Interviewer: Which surface of the target does this binder cover?

Designer: A largely helical face of a polymerase beta nucleotidyltransferase domain-containing protein from Saganbacteria, with exposed leucines and tyrosines bordered by charged residues. The structures are computed, as is every judgment that binding rises, falls or holds.

Interviewer: The target sequence is: MEDIVNQLKAFFESETAISMAFLFGSAAAGREIEESDVDVAVWFHNDPSLDNVSALQGKLESLLHRNVDLIVLNSARPTIAWEAMRGKQLLIRDYRLYLRKLLDFSLEAEDFRNFLFEMWAMRRKLRGEFA

The starting binder, a 63-residue miniprotein, is: SEEEEDEDELLTKLVAARLAAGFTDDPDEAFDDLKKFIKTIKNEKKRKRNLKLYEEYKKEAEQ

Backbone model:
Amino acid sequence: MEDIVNQLKAFFESETAISMAFLFGSAAAGREIEESDVDVAVWFHNDPSLDNVSALQGKLESLLHRNVDLIVLNSARPTIAWEAMRGKQLLIRDYRLYLRKLLDFSLEAEDFRNFLFEMWAMRRKLRGEFA
Amino acid sequence: SEEEEDEDELLTKLVAARLAAGFTDDPDEAFDDLKKFIKTIKNEKKRKRNLKLYEEYKKEAEQ
Repeated sequence: MEDIVNQLKAFFESETAISMAFLFGSAAAGREIEESDVDVAVWFHNDPSLDNVSALQGKLESLLHRNVDLIVLNSARPTIAWEAMRGKQLLIRDYRLYLRKLLDFSLEAEDFRNFLFEMWAMRRKLRGEFA
Repeated sequence: SEEEEDEDELLTKLVAARLAAGFTDDPDEAFDDLKKFIKTIKNEKKRKRNLKLYEEYKKEAEQ
């Protein structure tokens, strides 16, 4: 795990197209097994082309000699983006951007979780389940 | 306009409040990131105000 983190940090230092990058999932939590995909999330400074994304994924897989599941934060759904941004920080070039997105994604993900909680609470009330 | 002029202070308040409420697993790292952002604020008076807000929320979060 630390070797992967150090390799990724070194790799992203020179990737000027990337504003921020994170390692998340089982690899970030220290639960990795050799067959696990490596979950990496990035925010491209400019909205990427499909070729840009494909090229980055290929570079990462060549670097690590493992399958990489690459999440593009620029277009990711809030719940997966929120999970990724709570992972291991590989690169942050712009802390204003990072904090804005951290706040935005966490609020959007929290709104969904609160909706589910309210639905579960209503179900208990309708079933007559009180303390 | 004038309310938009304080976007940095609003960002500091919102991030700090969520961190103080314990919404992250690593509050020390998150507060460090917030401090790094505040250090990039060019206007000295605004930077000092944001640092004061940061310290107030961090103290509350630390017990």

How do they meet?

Designer: The binder's first helix lies along the target's Leu99 and Leu103, and its second meets Gln89, Tyr95 and Tyr98. Residues numbered above 63 are always the target's, and the rest are the binder's. Each mutant is made from the baseline, the best design so far, and compared with it.

Interviewer: Which way does predicted affinity move with R18N/E29F?

Designer: Sharply downward. Arg18, on the first helix, lies against Leu103 and Leu107, hydrogen-bonds to Ser106 and forms a salt bridge with Glu110. Glu29, on the second, rests on Gln89. Asparagine lacks arginine's reach and charge, a plausible cause, but the mutant has no reliable pose and either change could be responsible.

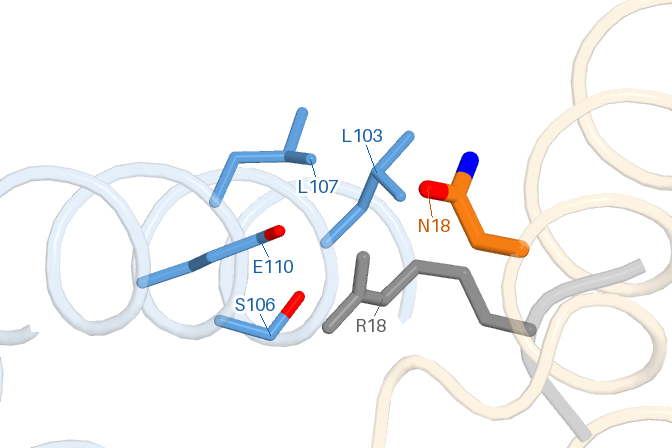
R18N near the target's Leu103, Ser106, Leu107 and Glu110, with the old side chain gray, the new one orange and target residues blue. Here and below, any dashes link polar atoms that lie close in one sampled model; the description keeps to bonds found in a majority of the models.

Interviewer: Is binding predicted to survive L11G/R18K?

Designer: No, it's greatly reduced, and the binder can't be placed with confidence. Glycine removes the first-helix side chain that touches Leu99 and tends to loosen helices. Lysine keeps the charge at 18 but offers fewer ways to hydrogen-bond. Both may hurt.

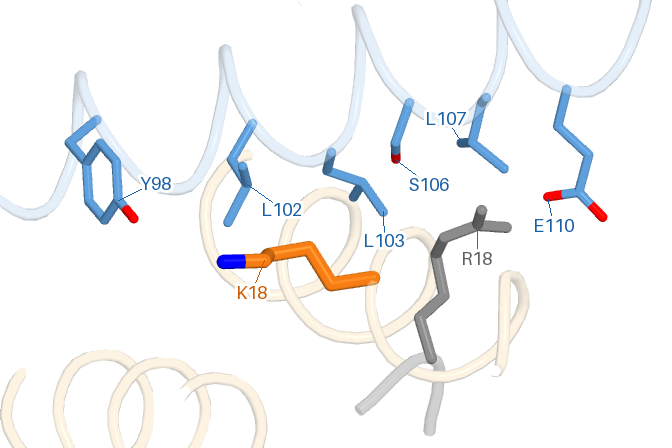
R18K laid onto the earlier pose, near the target's Leu103, Ser106, Leu107 and Glu110.

Interviewer: True or false: F23Y/D33A would favor binding.

Designer: True, by a large predicted margin, and it becomes the baseline. Ala33, on the second helix, gives up aspartate's hydrogen bonds to Gln89 and Tyr98 but still nestles against Tyr95 and Tyr98. Those rings may prefer a small nonpolar neighbor to a charge. Glu29 gains a salt bridge with Lys88 and a backbone hydrogen bond to Gln89. In the loop, Phe23 lay against Trp82 and Ser106, whereas Tyr23 only grazes Trp82, Arg86 and Glu110.

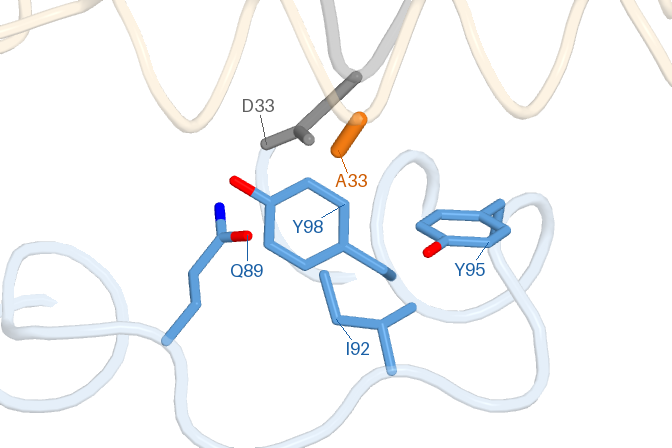
D33A beside the target's Gln89, Ile92, Tyr95 and Tyr98.

Interviewer: Does Y23F/K46V compromise recognition?

Designer: Yes, predicted recognition suffers. Phe23 sits more fully against Trp82 and Glu110 than tyrosine does, and position 46, on the third helix, stays off the target, so contacts don't explain the loss. The tyrosine hydroxyl may help, or valine may suit that helix poorly.

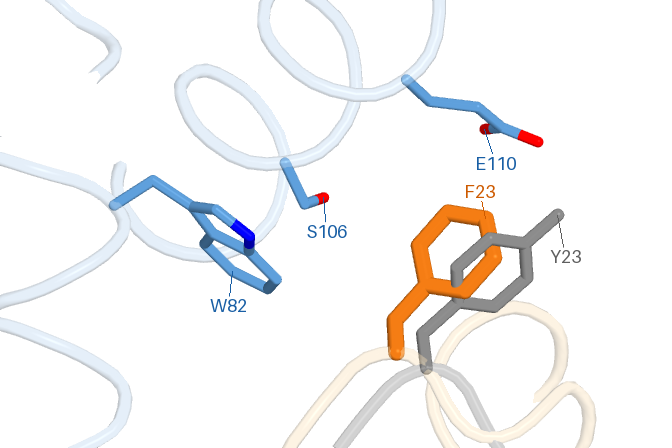
Y23F near the target's Trp82, Ser106 and Glu110.

Interviewer: What's the verdict on A30Y/F37Y?

Designer: Very unfavorable: much weaker predicted binding, with no dependable pose. Both sit on the second helix. Ala30 brushes Gln89, Tyr98 and Leu102, where a ring may not fit. Phe37 lies against Tyr95, Arg96 and Leu99, where an added hydroxyl could be buried without a partner.

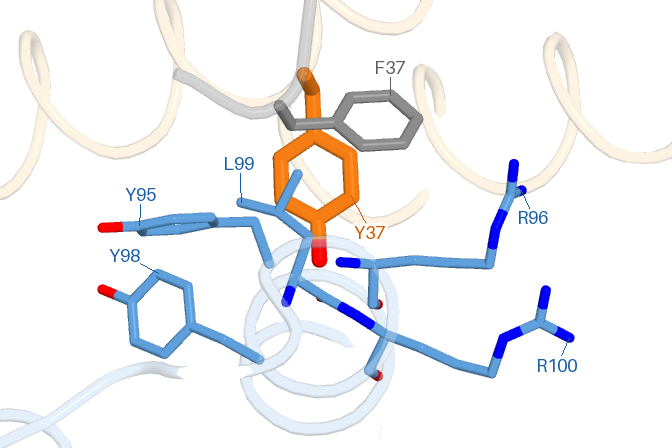
F37Y laid onto the earlier pose, near the target's Tyr95, Arg96 and Leu99.

Interviewer: Where does A33N/E60A take the affinity?

Designer: Far down in the prediction, and the binder's placement becomes uncertain. Glu60, on the third helix, has no lasting target contact, so suspicion falls on Asn33, which puts a larger polar group back against Tyr95 and Tyr98.

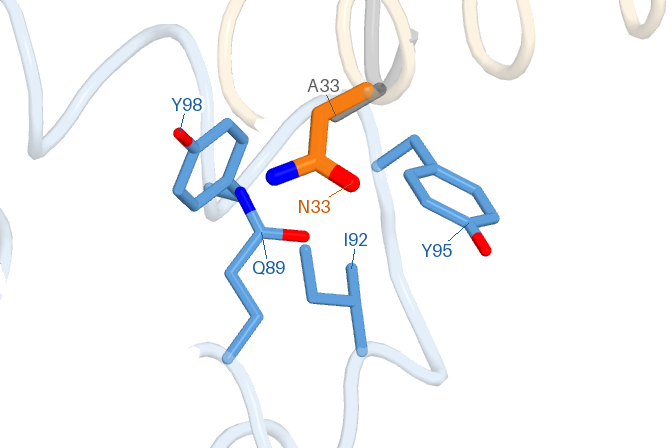
A33N laid onto the earlier pose, near the target's Gln89, Tyr95 and Tyr98.

Interviewer: Is binding preserved with D8E/A33Y?

Designer: No, it's predicted to fall steeply, again without a trustworthy pose. Asp8, on the first helix, pairs with Arg96, and glutamate keeps that charge on a longer arm. Tyrosine is the more drastic change and probably crowds the space alanine fills beside Tyr95 and Tyr98.

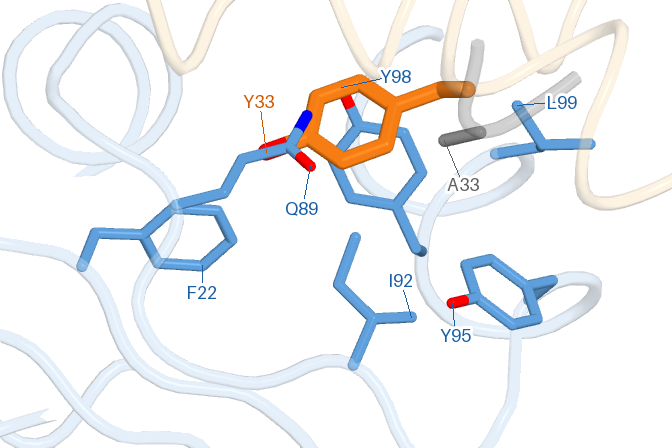
A33Y laid onto the earlier pose, near the target's Gln89, Ile92, Tyr95 and Tyr98.

Interviewer: True or false: L10I/T12I would favor binding.

Designer: True. Predicted binding improves, and both changes join the baseline. Neither first-helix position holds a steady contact with the target before or after, so the interface offers no explanation. An effect on the binder's own fold is possible.

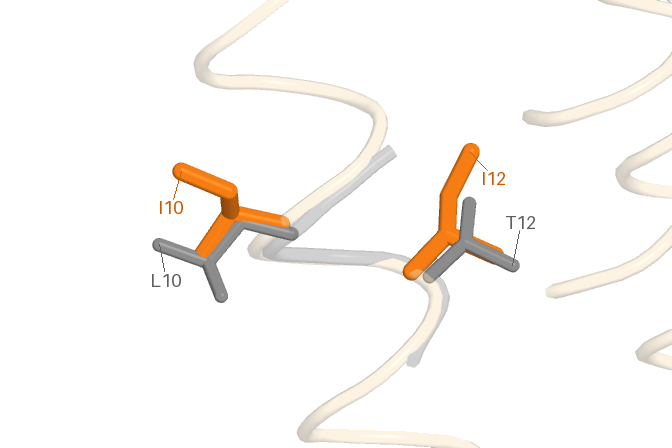
L10I and T12I, with no target residue close enough to be drawn.

Interviewer: Does E4S/E29Q compromise recognition?

Designer: No, it's predicted to be about the same, so the baseline stays. Ser4, early in the first helix, loses glutamate's salt bridge and hardly reaches Arg96. Gln29 loses the salt bridge with Lys88 but still lies against it, keeps the hydrogen bonds with Gln89 and adds one to the backbone of Gly87. Neither charge seems essential, though gains could mask losses.

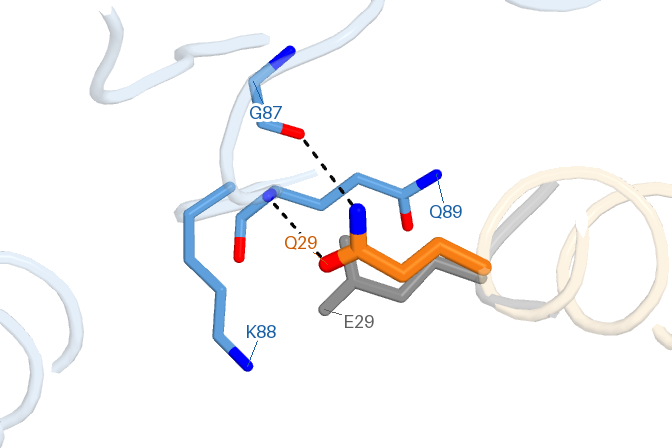
E29Q beside the target's Gly87, Lys88 and Gln89.

Interviewer: And the verdict on L11F/A33G?

Designer: Strongly unfavorable, with far weaker binding expected. Phe11 keeps leucine's contacts with Leu99 and Arg100 and reaches Leu103 too. Gly33, however, loses Tyr98 and only skims Tyr95 and Leu99, while Phe37 comes away from Tyr95. New contacts, Arg18 with Trp82 and Lys36 hydrogen-bonding to Tyr95, don't compensate. Alanine's methyl may be needed, or the bulkier Phe11 may shift the binder.

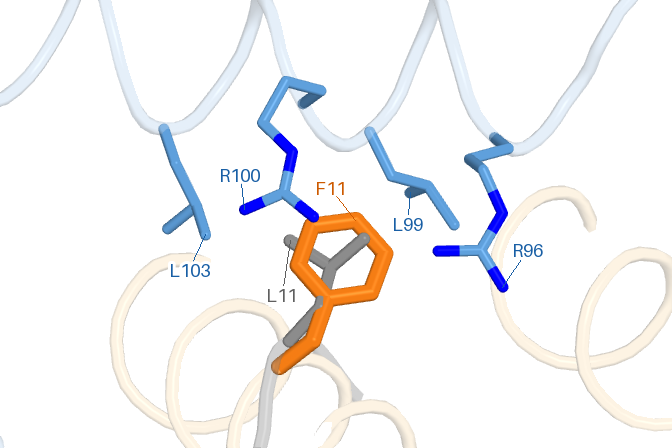
L11F near the target's Arg96, Leu99, Arg100 and Leu103, with the old binder laid onto the new pose.

Interviewer: Which direction does affinity go with E4R/K36I?

Designer: Upward in the prediction, making this the baseline. Arg4 trades a salt bridge with Arg96 for packing against it, despite the like charges. Ile36, on the second helix, touches Tyr95 as lysine did, and a branched nonpolar side chain may suit that ring better. The credit can't be divided between them.

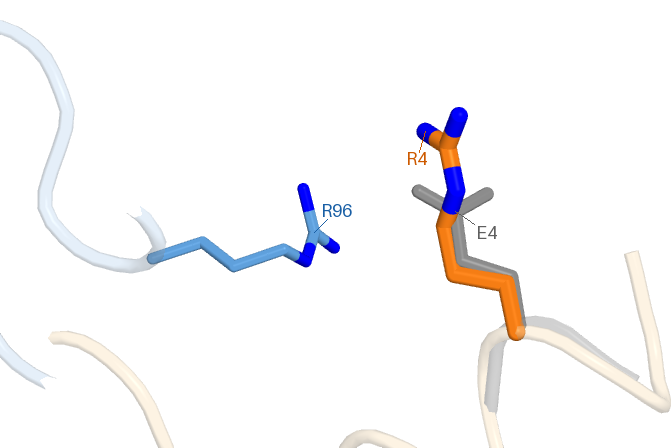
E4R beside the target's Arg96, with the old binder laid onto the new pose.

Interviewer: Does binding hold up in Y23H/E29H?

Designer: No, modelled binding is reduced. His23 hydrogen-bonds to Glu110, which tyrosine rests against. His29 still touches Gln89 but loses the hydrogen bonds there and all contact with Lys88. Asp25 gains a salt bridge with Arg86 as Thr24 slips off it. The losses at 29 look the likelier cause.

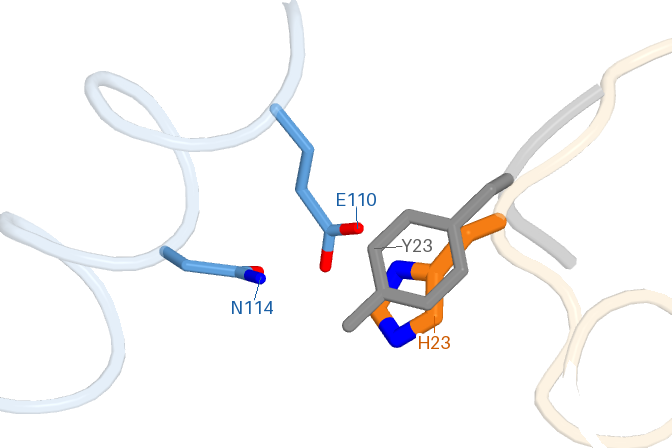
Y23H near the target's Glu110 and Asn114.

Interviewer: True or false: E7A/A30L would favor binding.

Designer: False; it's predicted to disfavor binding heavily, and no credible pose emerges. Glu7, on the first helix, doesn't engage the target. Leucine at 30 probably needs more room than Gln89, Tyr98 and Leu102 leave.

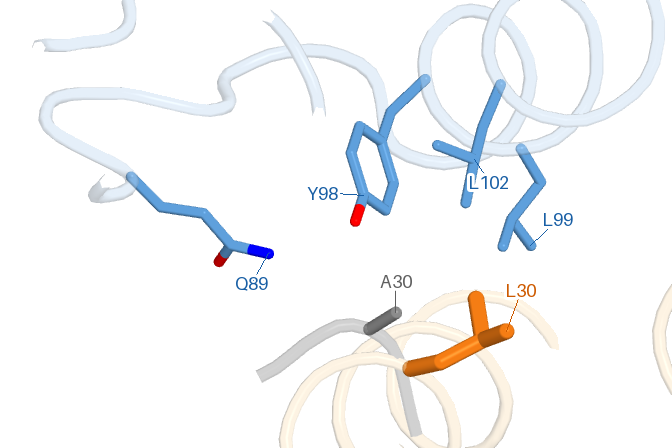
A30L near the target's Gln89, Tyr98, Leu99 and Leu102.

Interviewer: Does D8G/A30L compromise recognition?

Designer: Yes, severely in the prediction, with the pose again unresolved. Glycine removes Asp8's salt bridge with Arg96, which may add to the damage. Still, every mutant that enlarges Ala30 so far fares badly, whatever accompanies it, which points to crowding.

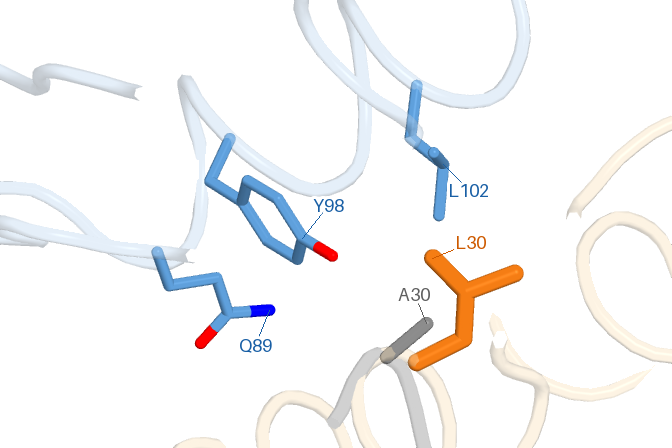
A30L laid onto the earlier pose, near the target's Gln89, Tyr98 and Leu102.

Interviewer: What's the call on E29L/I36K?

Designer: Unfavorable: much weaker predicted binding. Leu29 touches Gln89 but loses the hydrogen bonds and the contact with Lys88, and Thr24 leaves Arg86. Lys36 still meets Tyr95, though it undoes part of an earlier improvement. Position 29 seems to need a polar tip, and the reversal may add to the cost.

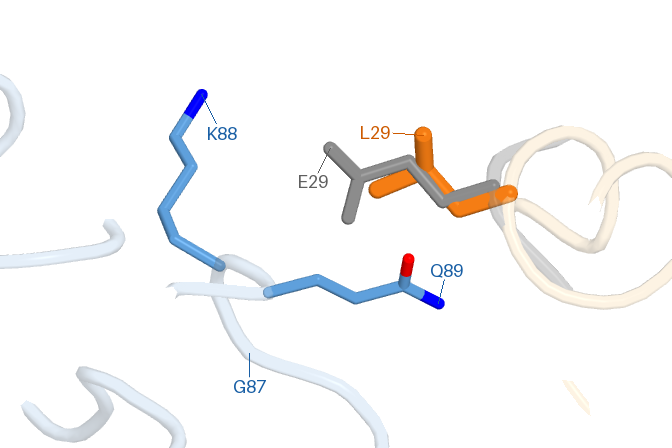
E29L beside the target's Gly87, Lys88 and Gln89.

Interviewer: How does affinity shift with I10M/L34F?

Designer: Steeply downward, as computed, leaving no convincing pose. Ile10 is away from the target, while Leu34, on the second helix, presses on Leu99. A rigid ring may fit poorly there, or either change may disturb the binder's own packing.

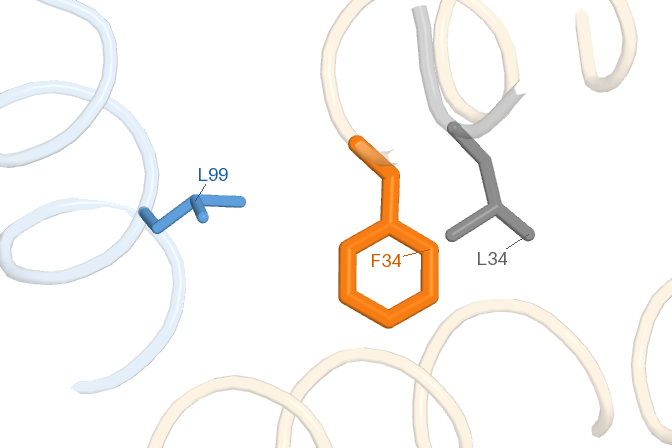
L34F beside the target's Leu99.

Interviewer: Is binding preserved with E29D/I36L?

Designer: No, it's expected to weaken. Leu36 keeps the contact with Tyr95, and Val15 gains one with Leu103. Asp29 retains its charge and its own backbone hydrogen bond to Gln89, but no longer reaches Lys88 or bonds to Gln89's backbone. Since the mutant with Gln29 holds level, length seems to matter more than charge.

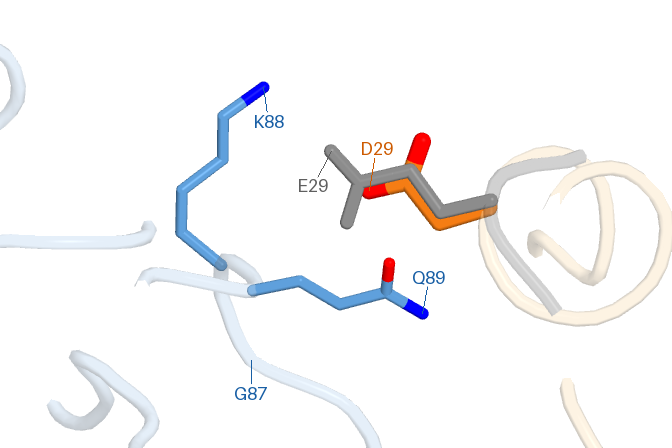
E29D beside the target's Gly87, Lys88 and Gln89.

Interviewer: True or false: R18E/Y23F would favor binding.

Designer: False; predicted binding drops a long way, with no secure pose. Glutamate replaces the arginine that bonds to Ser106 and Glu110 with a charge likely to repel Glu110. Phe23 also removes the hydroxyl from the ring resting on that residue, but the other mutant carrying Y23F loses less, so the charge reversal is the main suspect.

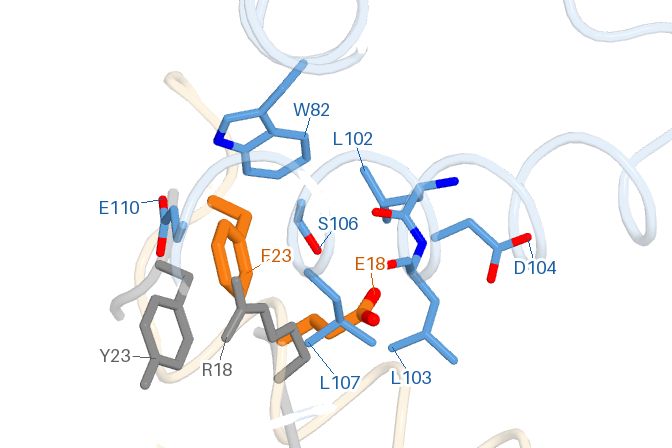
R18E and Y23F laid onto the earlier pose, near the target's Trp82, Leu103, Ser106, Leu107 and Glu110.

Interviewer: Which design comes out best overall?

Designer: The one carrying E4R/L10I/T12I/F23Y/D33A/K36I. It has a confidently modelled interface and is predicted to bind far better than the starting design.

Its sequence is: SEEREDEDEILIKLVAARLAAGYTDDPDEAFDALKIFIKTIKNEKKRKRNLKLYEEYKKEAEQ

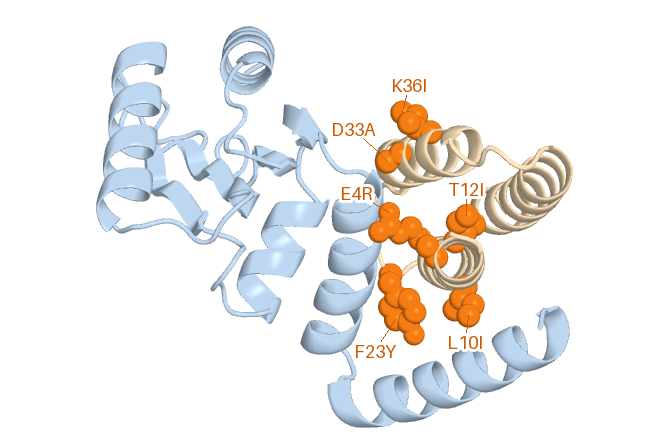
The final complex, with the target pale blue, the binder pale orange and side chains that differ from the start as orange spheres.

Interviewer: So what does this target want from a binder?

Designer: The predictions favor a nonpolar center, with the binder's Leu11, Leu14, Val15, Leu34 and Phe37 covering Leu99 and Leu103. They favor alanine at 30 and 33, close to Tyr98, and the best design sets Ile36 against Tyr95. At the edges, they favor arginine at 18 for Ser106 and Glu110, and a long polar side chain at 29, glutamate or glutamine, for Lys88 and Gln89. Tyr23 by Glu110 and Asp8 by Arg96 look worth keeping, while position 4 seems tolerant.

Because the changes come in pairs, each preference is an inference. With that caution, the predictions argue against bulk at 30, 33 or 34, glycine in the contacting helices, a hydroxyl at 37, a short or nonpolar residue at 29, and replacing Arg18.